Minibinder design against a putative restriction endonuclease domain

The target was a bacterial putative restriction endonuclease domain-containing protein.

Target sequence: MSDIFNGELTDKENLGALHGYTCSLLVMALMNYILPRELGIILDSSTAFTMKNGNKRSPDISFASRDKLKGLTELPDGFLDGSPDLAIEVLSPNNTIAEIDQKIVEYFENGSRLVWVINLKLRYVLVYRSALEPDRLLKQSDSLRW

Starting binder: MTPEEILEALDNADDEEQREIIDELNAEYKRILKAIGESGDDDENRESQAELKAMLKLFAELQFRRFRRR

In silico complex, binder last:
């Protein structure tokens, strides 16, 4: 976590690279936690989830639990039905609040149990356990829990 | 090594050998990320970005295989 917030890529010219770099570091950190515990899988933004209304959403990072993966003999190339158990959105400077709020509502309506919204510029994490409002605001030194 | 060769090696490894292979993959992933962060040049980053994407796909497959073993 601290490496993400202390990254050398806080320069304005490289804000897009900071987003990609941060997402990549977070995938690695989460995968290293999940893998020895065999809880499910961590996925990057190349995986999309199909919502009940047909919308397709690709969280920056997602976690799919044993229940979500039940019955699969291989990872599908493309899409999983419903939302991941955890969806993580890493804000870029061009994201609007309305866009993020809409995604959060869709994730919870489609089966997510937890959503993290990461603000790299202001160095905080919003933890949502429901679509209404975030339950917690975590700062750089805090621990993220499942 | 190719992604397929790495996955085959992990399938044949005991728990300690798997941990060692995963540690090497994590080190390679960090090296690739460092190369991307140090370069501002698209041409220099194109190969590293492809390597990163390949490693992310490998990580997803690795997680799925370990999950399926149970």
């Amino acid at each position: 976590m601290s490496d993400i917030f202390n990254g050398e890529l806080t320069d304005k010219e490289n804000l897009g690279a900071l987003h990609g770099y941060t997402c990549s570091l977070l995938v690695m950190a989460l995968m290293n936690y999940i893998l020895p515990r065999e809880l499910g899988i961590i996925l990057d933004s190349s995986t999309a989830f199909t919502m009940k209304n047909g919308n397709k959403r690709s969280p920056d990072i997602s976690f799919a639990s044993r229940d979500k993966l039940k019955g699969l003999t291989e990872l599908p190339d493309g899409f999983l039905d419903g939302s991941p158990d955890l969806a993580i959105e890493v804000l870029s400077p061009n994201n609007t609040i309305a866009e993020i709020d809409q995604k959060i509502v869709e994730y919870f309506e489609n089966g997510s149990r937890l959503v993290w919204v990461i603000n790299l510029k202001l160095r905080y994490v919003l933890v949502y356990r429901s679509a209404l409002e975030p339950d917690r605001l975590l700062k750089q030194s805090d621990s993220l829990r499942w | 090594m190719t992604p397929e060769e790495i996955l085959e090696a992990l399938d044949n490894a005991d728990d300690e050998e798997q941990r060692e292979i995963i540690d090497e993959l994590n080190a390679e992933y960090k090296r690739i990320l460092k190369a991307i962060g140090e370069s501002g040049d698209d041409d220099e980053n194109r190969e590293s970005q492809a390597e990163l994407k390949a490693m992310l796909k490998l990580f997803a497959e690795l997680q799925f295989r370990r999950f399926r073993r149970r």

All structures and mutational effects described here came from computation, not from experiment.

1. Leucine in place of the binder's Tyr29, with glutamine in place of Phe64, was predicted to be worse. The pair removed an aromatic ring from each of the second and third helices. Neither the start nor the variant could be placed reliably on the target, so contacts offered no explanation, and the start remained the incumbent.

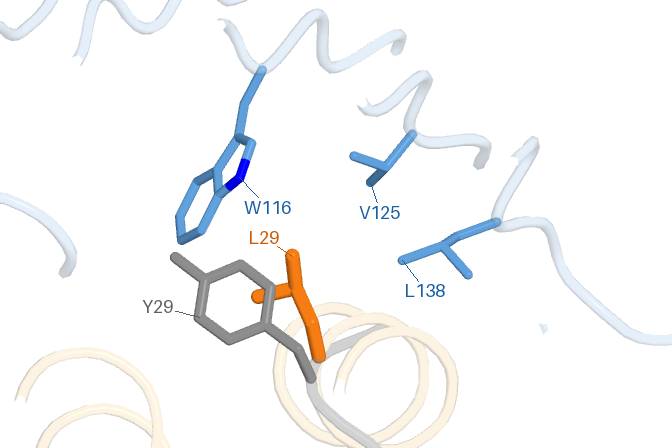
Leucine in place of Tyr29 near target Trp116, Val125 and Leu138, with the old side chain gray, the new one orange and target residues blue, as in all close-ups. Here and below, any dashes link polar atoms that lie close in one sampled model; the text goes by what most predictions agree on, which may be fewer bonds.

2. Carrying tyrosine in place of Gln63, the binder formed a weaker predicted interaction than the incumbent did. This put a bulky ring on the third helix, but with the binding mode still uncertain I could not tell what it met.

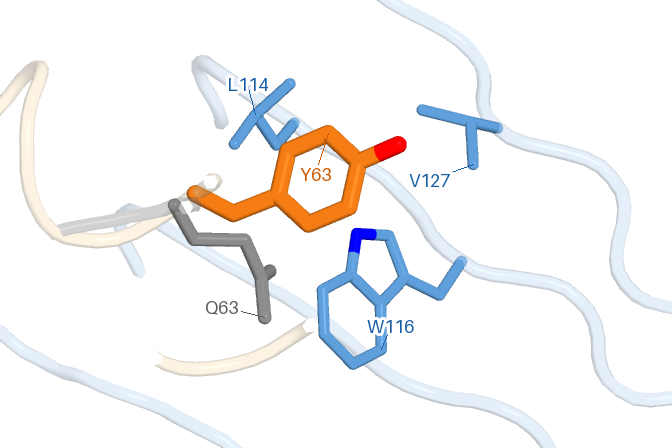
Tyrosine in place of Gln63, with target Leu114, Trp116 and Val127.

3. The predicted effect of leucine in place of Ala60 was weaker binding. Extra hydrophobic bulk on the third helix did not settle the binder into a trustworthy position, and the mutation was dropped.

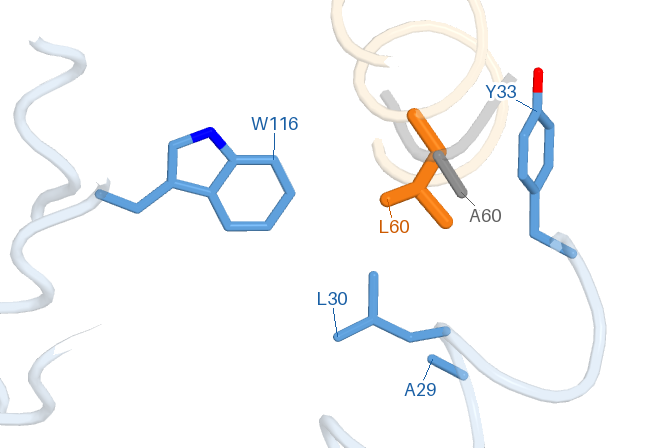
Leucine in place of Ala60, with target Ala29, Leu30, Tyr33 and Trp116.

4. With proline in place of Asn26, the binder was expected to grip more loosely than the incumbent. There were no dependable contacts to read. Proline lacks a backbone amide hydrogen, however, and may have disturbed the second helix.

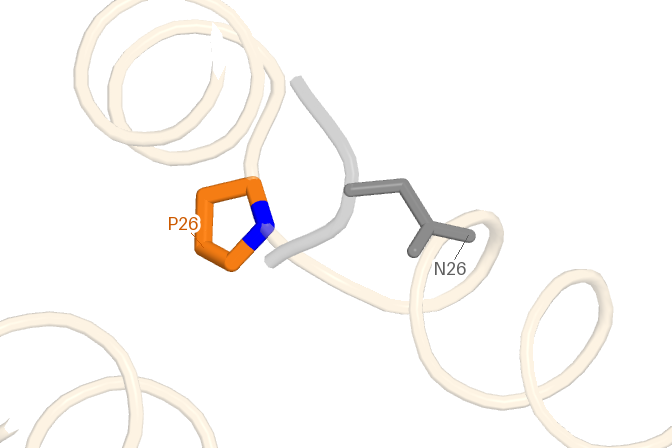
Proline in place of Asn26, with no target residue near enough to draw.

5. Given asparagine in place of Tyr29, predicted binding dropped. A small polar group had replaced the ring, but neither model was secure enough to show why that mattered.

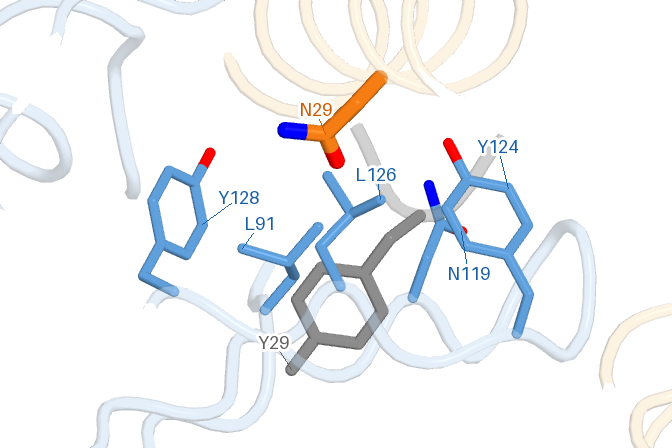
Asparagine in place of Tyr29, with target Leu91, Asn119, Tyr124, Leu126 and Tyr128.

6. For methionine in place of Leu52 and leucine in place of Arg70, the computed call was worse. One mutation made a third-helix side chain more flexible and the other removed a charge from the binder's tail. The placement stayed unresolved, and neither could be singled out.

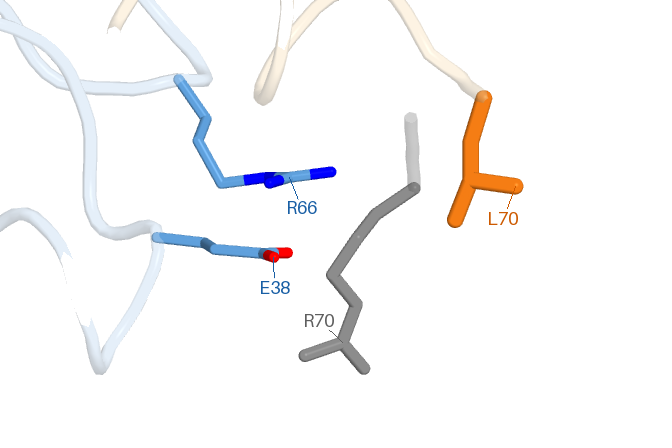
Leucine in place of Arg70, with target Glu38 and Arg66.

7. Carrying serine in place of Gln63, the binder made a stronger predicted interaction and became the incumbent. It now had a well-defined position, with its second and third helices against the target. Ser63 itself only grazed the target's Leu35, Gly40 and Ile41, so the gain probably came from making room. A short side chain could let the third helix lie close to the surface, where glutamine or the tyrosine of trial 2 would have held it off.

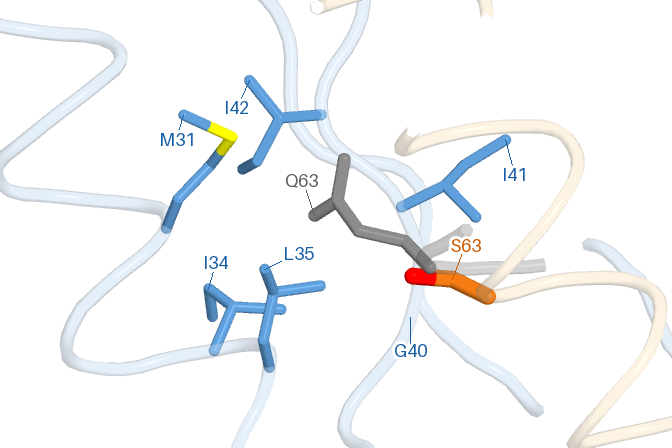
Serine in place of Gln63, with target Met31, Leu35, Gly40 and Ile41.

8. The expected effect of tryptophan in place of Tyr29 was much weaker binding. The tyrosine had rested on the target's Val27, Met28 and Met31 and hydrogen-bonded to the backbone of Ser24. The variant could no longer be docked with confidence. Tryptophan lacks the hydroxyl and has a broader ring. Since the smaller asparagine had not helped the starting design either, I suspect this site favored tyrosine's particular shape.

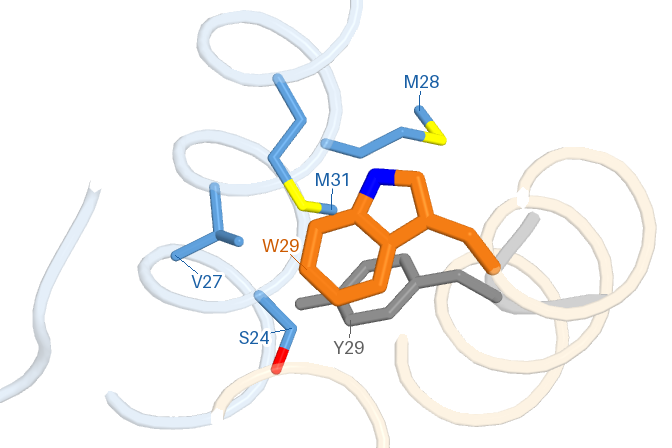
Tryptophan in place of Tyr29, with target Ser24, Val27, Met28 and Met31.

9. Once valine stood in place of Ala60, the modelled grip was far looser than the incumbent's. Alanine's methyl group had sat against Ile41 on a target strand, and with valine the defined binding mode disappeared. Taken with the leucine of trial 3, this suggested a close approach with little space for a larger side chain.

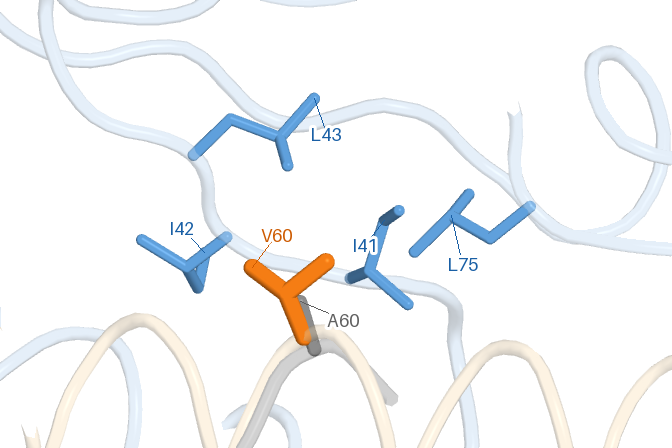
Valine in place of Ala60, with target Ile41, Ile42, Leu43 and Leu75.

10. Given glycine in place of Leu33 and aspartate in place of Gln49, predicted binding fell steeply. Leu33 had covered Tyr21, Ser24, Leu25 and Met28 along a target helix, while Gln49 had lain against that helix's Gly20. The variant had no reliable placement. Glycine removes the packing and destabilizes helices, and aspartate brings a shorter, charged side chain, so either could have been responsible.

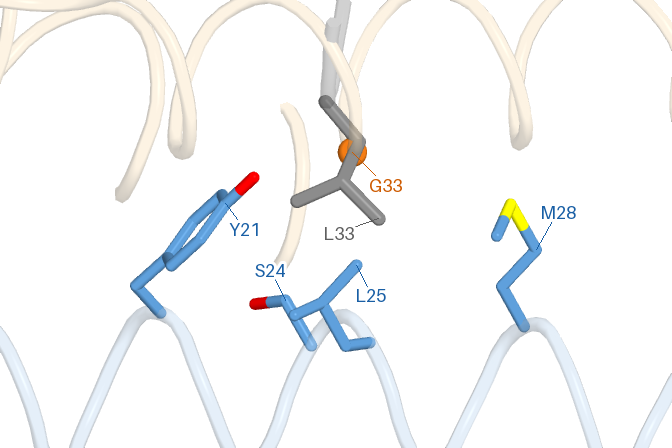
Glycine in place of Leu33, with target Tyr21, Ser24, Leu25 and Met28.

11. Valine in place of Phe67 drew a much worse prediction. The ring had leaned on the target's Arg66, whose long side chain offers a good surface for an aromatic group. Valine probably could not reach as far, and it suits helices less well. The model lost its clear binding mode.

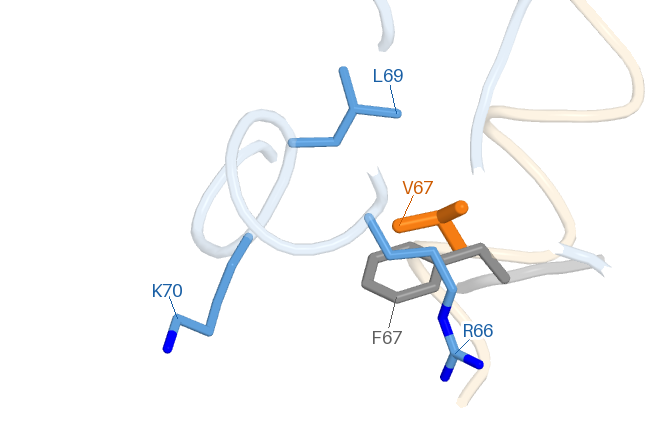
Valine in place of Phe67, with target Arg66, Leu69 and Lys70.

12. Carrying valine in place of Leu56 and leucine in place of Phe64, the binder had a far weaker computed interaction than the incumbent, and its position became uncertain. Leu56 had reached the target's Val27, Ile42, Leu43 and Asp44. Phe64 had nestled against the target's Leu69 and the loop from Leu72 to Leu75. Both hydrophobic anchors shrank at once, so this trial could not apportion the loss.

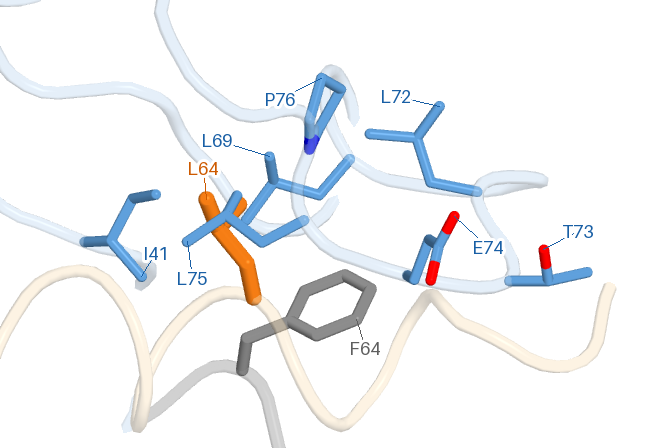
Leucine in place of Phe64, with target Ile41, Leu69 and Leu72 through Pro76.

13. The predicted effect of lysine in place of Phe64 and tyrosine in place of the binder's Arg66 was a large weakening of binding. Arg66 had formed a salt bridge with the target's Glu38, which tyrosine cannot make, and lysine brought a charge to the leucine-rich patch that Phe64 had covered. Either could plausibly account for the loss of a credible complex.

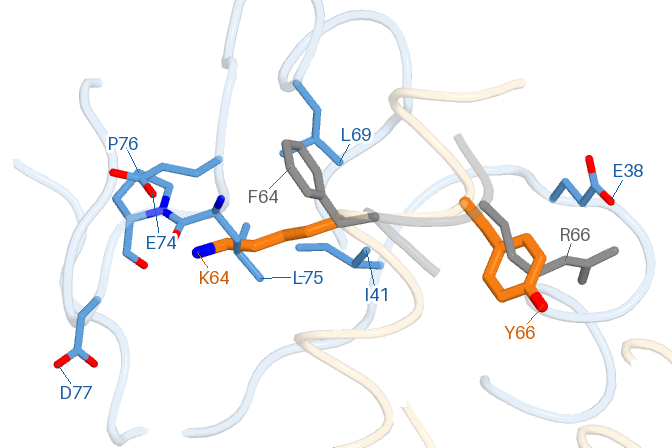
Lysine in place of Phe64 and tyrosine in place of Arg66, with target Glu38, Ile41, Leu69, Glu74 and Leu75.

14. With serine in place of Leu33 and lysine in place of Phe59, the binder was expected to hold on far more loosely, and it could not be positioned reliably. Phe59 had packed against the target's Met31 and Leu35, a nonpolar surface poorly suited to a charge. Serine, like glycine earlier, was presumably too small to cover Leu33's patch, though neither was tested alone.

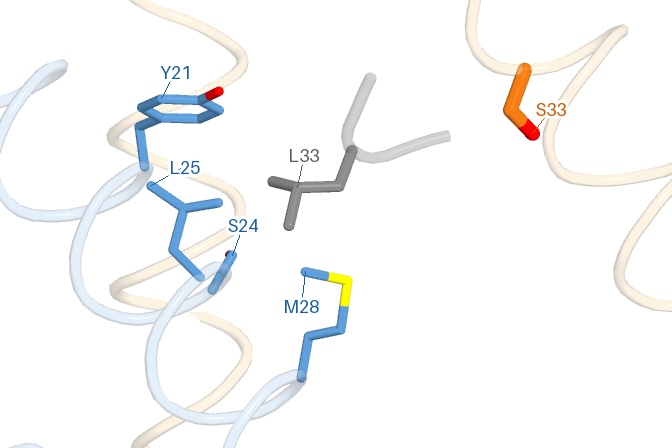
Serine in place of Leu33, with target Tyr21, Ser24, Leu25 and Met28.

15. Given leucine in place of Phe59, predicted binding rose, and this variant became the incumbent. Leucine kept the contact with the target's Met31 but gave up Leu35. The binder's Asn26 now lay against Leu35 and lost its hydrogen bond to the target's Asn32, while the binder's Lys57 gained a salt bridge to Asp77. A smaller side chain that was still hydrophobic may have allowed the helices to seat more comfortably.

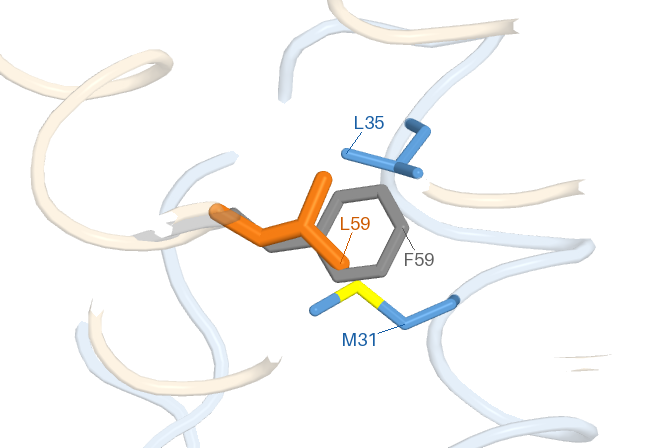
Leucine in place of Phe59, with target Met31 and Leu35.

16. For phenylalanine in place of Asn26 and glutamine in place of Arg70, the computed call was much better, and both were carried forward. Where asparagine had packed only on the target's Leu35, the ring spread across Met28, Met31, Asn32 and Leu35. Gln70 exchanged a salt bridge with the target's Glu38 for hydrogen bonds to its Glu38 and Arg66. Elsewhere, the binder's Gln49 gained a hydrogen bond to Ser24, Tyr29 lost its packing on Ser24 and Met28, and Leu56 lost Leu43. Covering the methionine-rich face was an attractive explanation, but neither mutation was isolated.

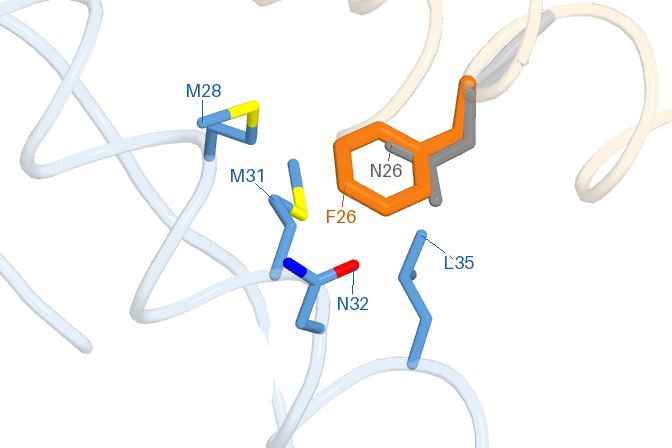
Phenylalanine in place of Asn26, with target Met28, Met31, Asn32 and Leu35.

17. Carrying leucine in place of Phe64 and histidine in place of Arg68, the binder interacted far more weakly than the incumbent in the prediction, with no dependable binding mode. Arg68 had packed on the target's Thr73 and hydrogen-bonded to its backbone, next to the patch under Phe64. Histidine is shorter and mostly uncharged, and may not have reached. Both mutations altered the hold on the same target loop.

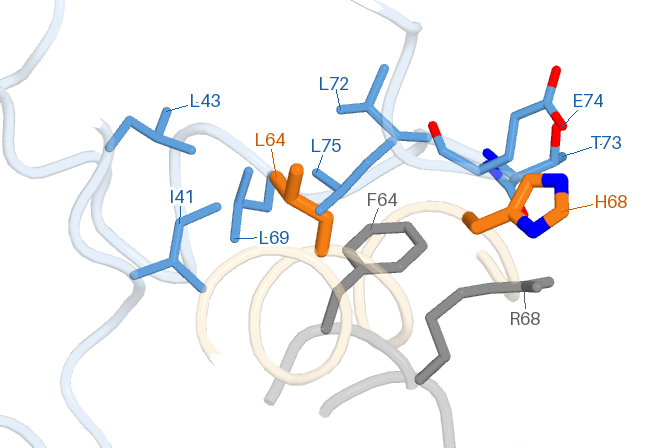
Leucine in place of Phe64 and histidine in place of Arg68, with target Leu69 and Leu72 through Leu75.

18. The computed effect of lysine in place of Arg68 was that binding became neither stronger nor weaker. Lysine left the target's Thr73 and hydrogen-bonded to the backbone of its Lys70 and Leu72 instead. A long, positively charged donor apparently could find more than one partner here. The incumbent kept its arginine.

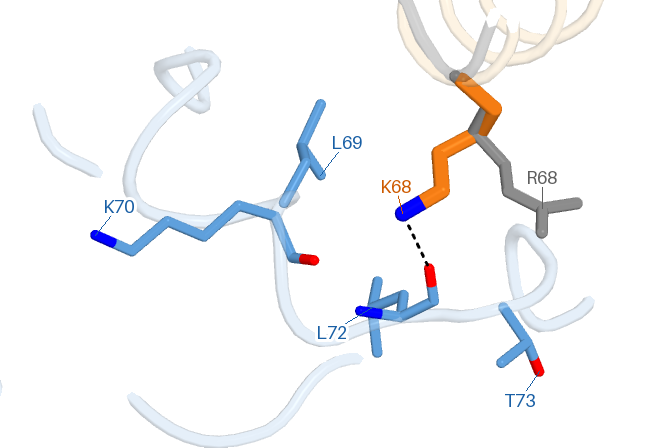
Lysine in place of Arg68, with target Leu69, Lys70, Leu72 and Thr73.

19. With leucine in place of Phe64 on its own, the binder was expected to grip about as tightly as the incumbent, which was retained. Leucine kept the target's Leu69, Leu72, Glu74 and Leu75 and lost Thr73. The binder's Leu56 regained Leu43, and its Glu61 hydrogen-bonded to the backbone of Leu75. This implicated histidine in trial 17, alone or in combination with the leucine. It also cast suspicion on Val56 in trial 12, although that was an earlier background.

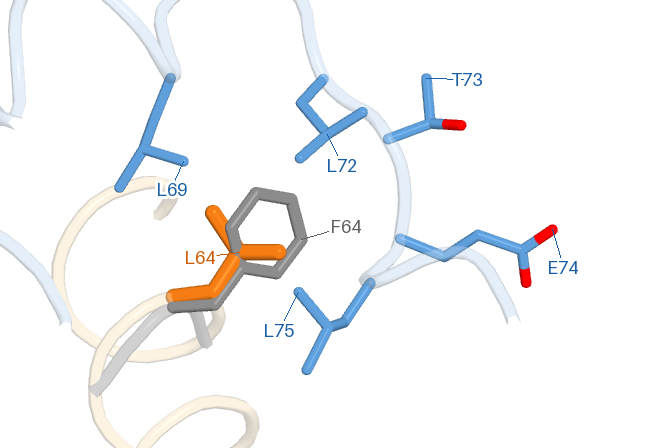
Leucine in place of Phe64, with target Leu69 and Leu72 through Leu75.

The best design overall came from trial 16 and carried Phe26, Leu59, Ser63 and Gln70. It had a confidently modelled interface and was predicted to bind far better than the start.

Final binder: MTPEEILEALDNADDEEQREIIDELFAEYKRILKAIGESGDDDENRESQAELKAMLKLLAELSFRRFRRQ

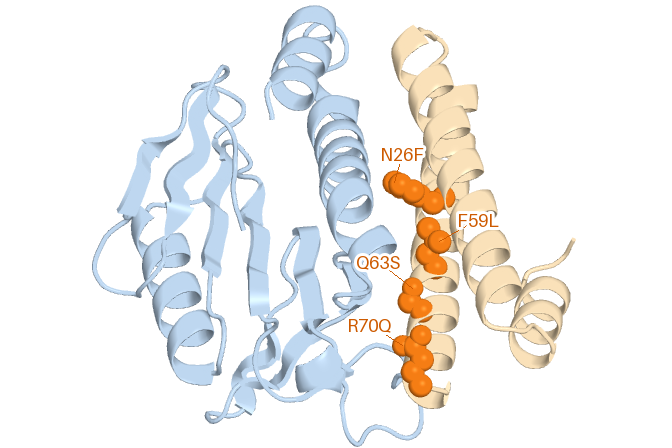
The final complex, with the target pale blue, the binder pale orange and side chains that differ from the start as orange spheres.

For this target, the predictions favored hydrophobic cover of the helical face from Tyr21 to Leu35, supplied by the binder's Phe26, Tyr29, Leu33 and Leu59. Along the target strand around Ile41, they favored leucine at binder position 56 and small residues at 60 and 63. The target's Leu69 and neighboring loop accepted phenylalanine or leucine at binder position 64, with arginine or lysine at 68 to reach the backbone, while the target's Arg66 suited an aromatic ring at 67. Polar contacts completed the modelled interface: binder Gln49 to target Ser24, Lys57 to Asp77, and Arg66 and Gln70 to Glu38.

The predictions argued against added bulk at binder positions 29, 60 and 63, proline at 26 and valine at 67. On the less certain evidence of paired mutations, they also disfavored shrinking Leu33 or Leu56, putting a charge at 59 or 64, and using histidine at 68.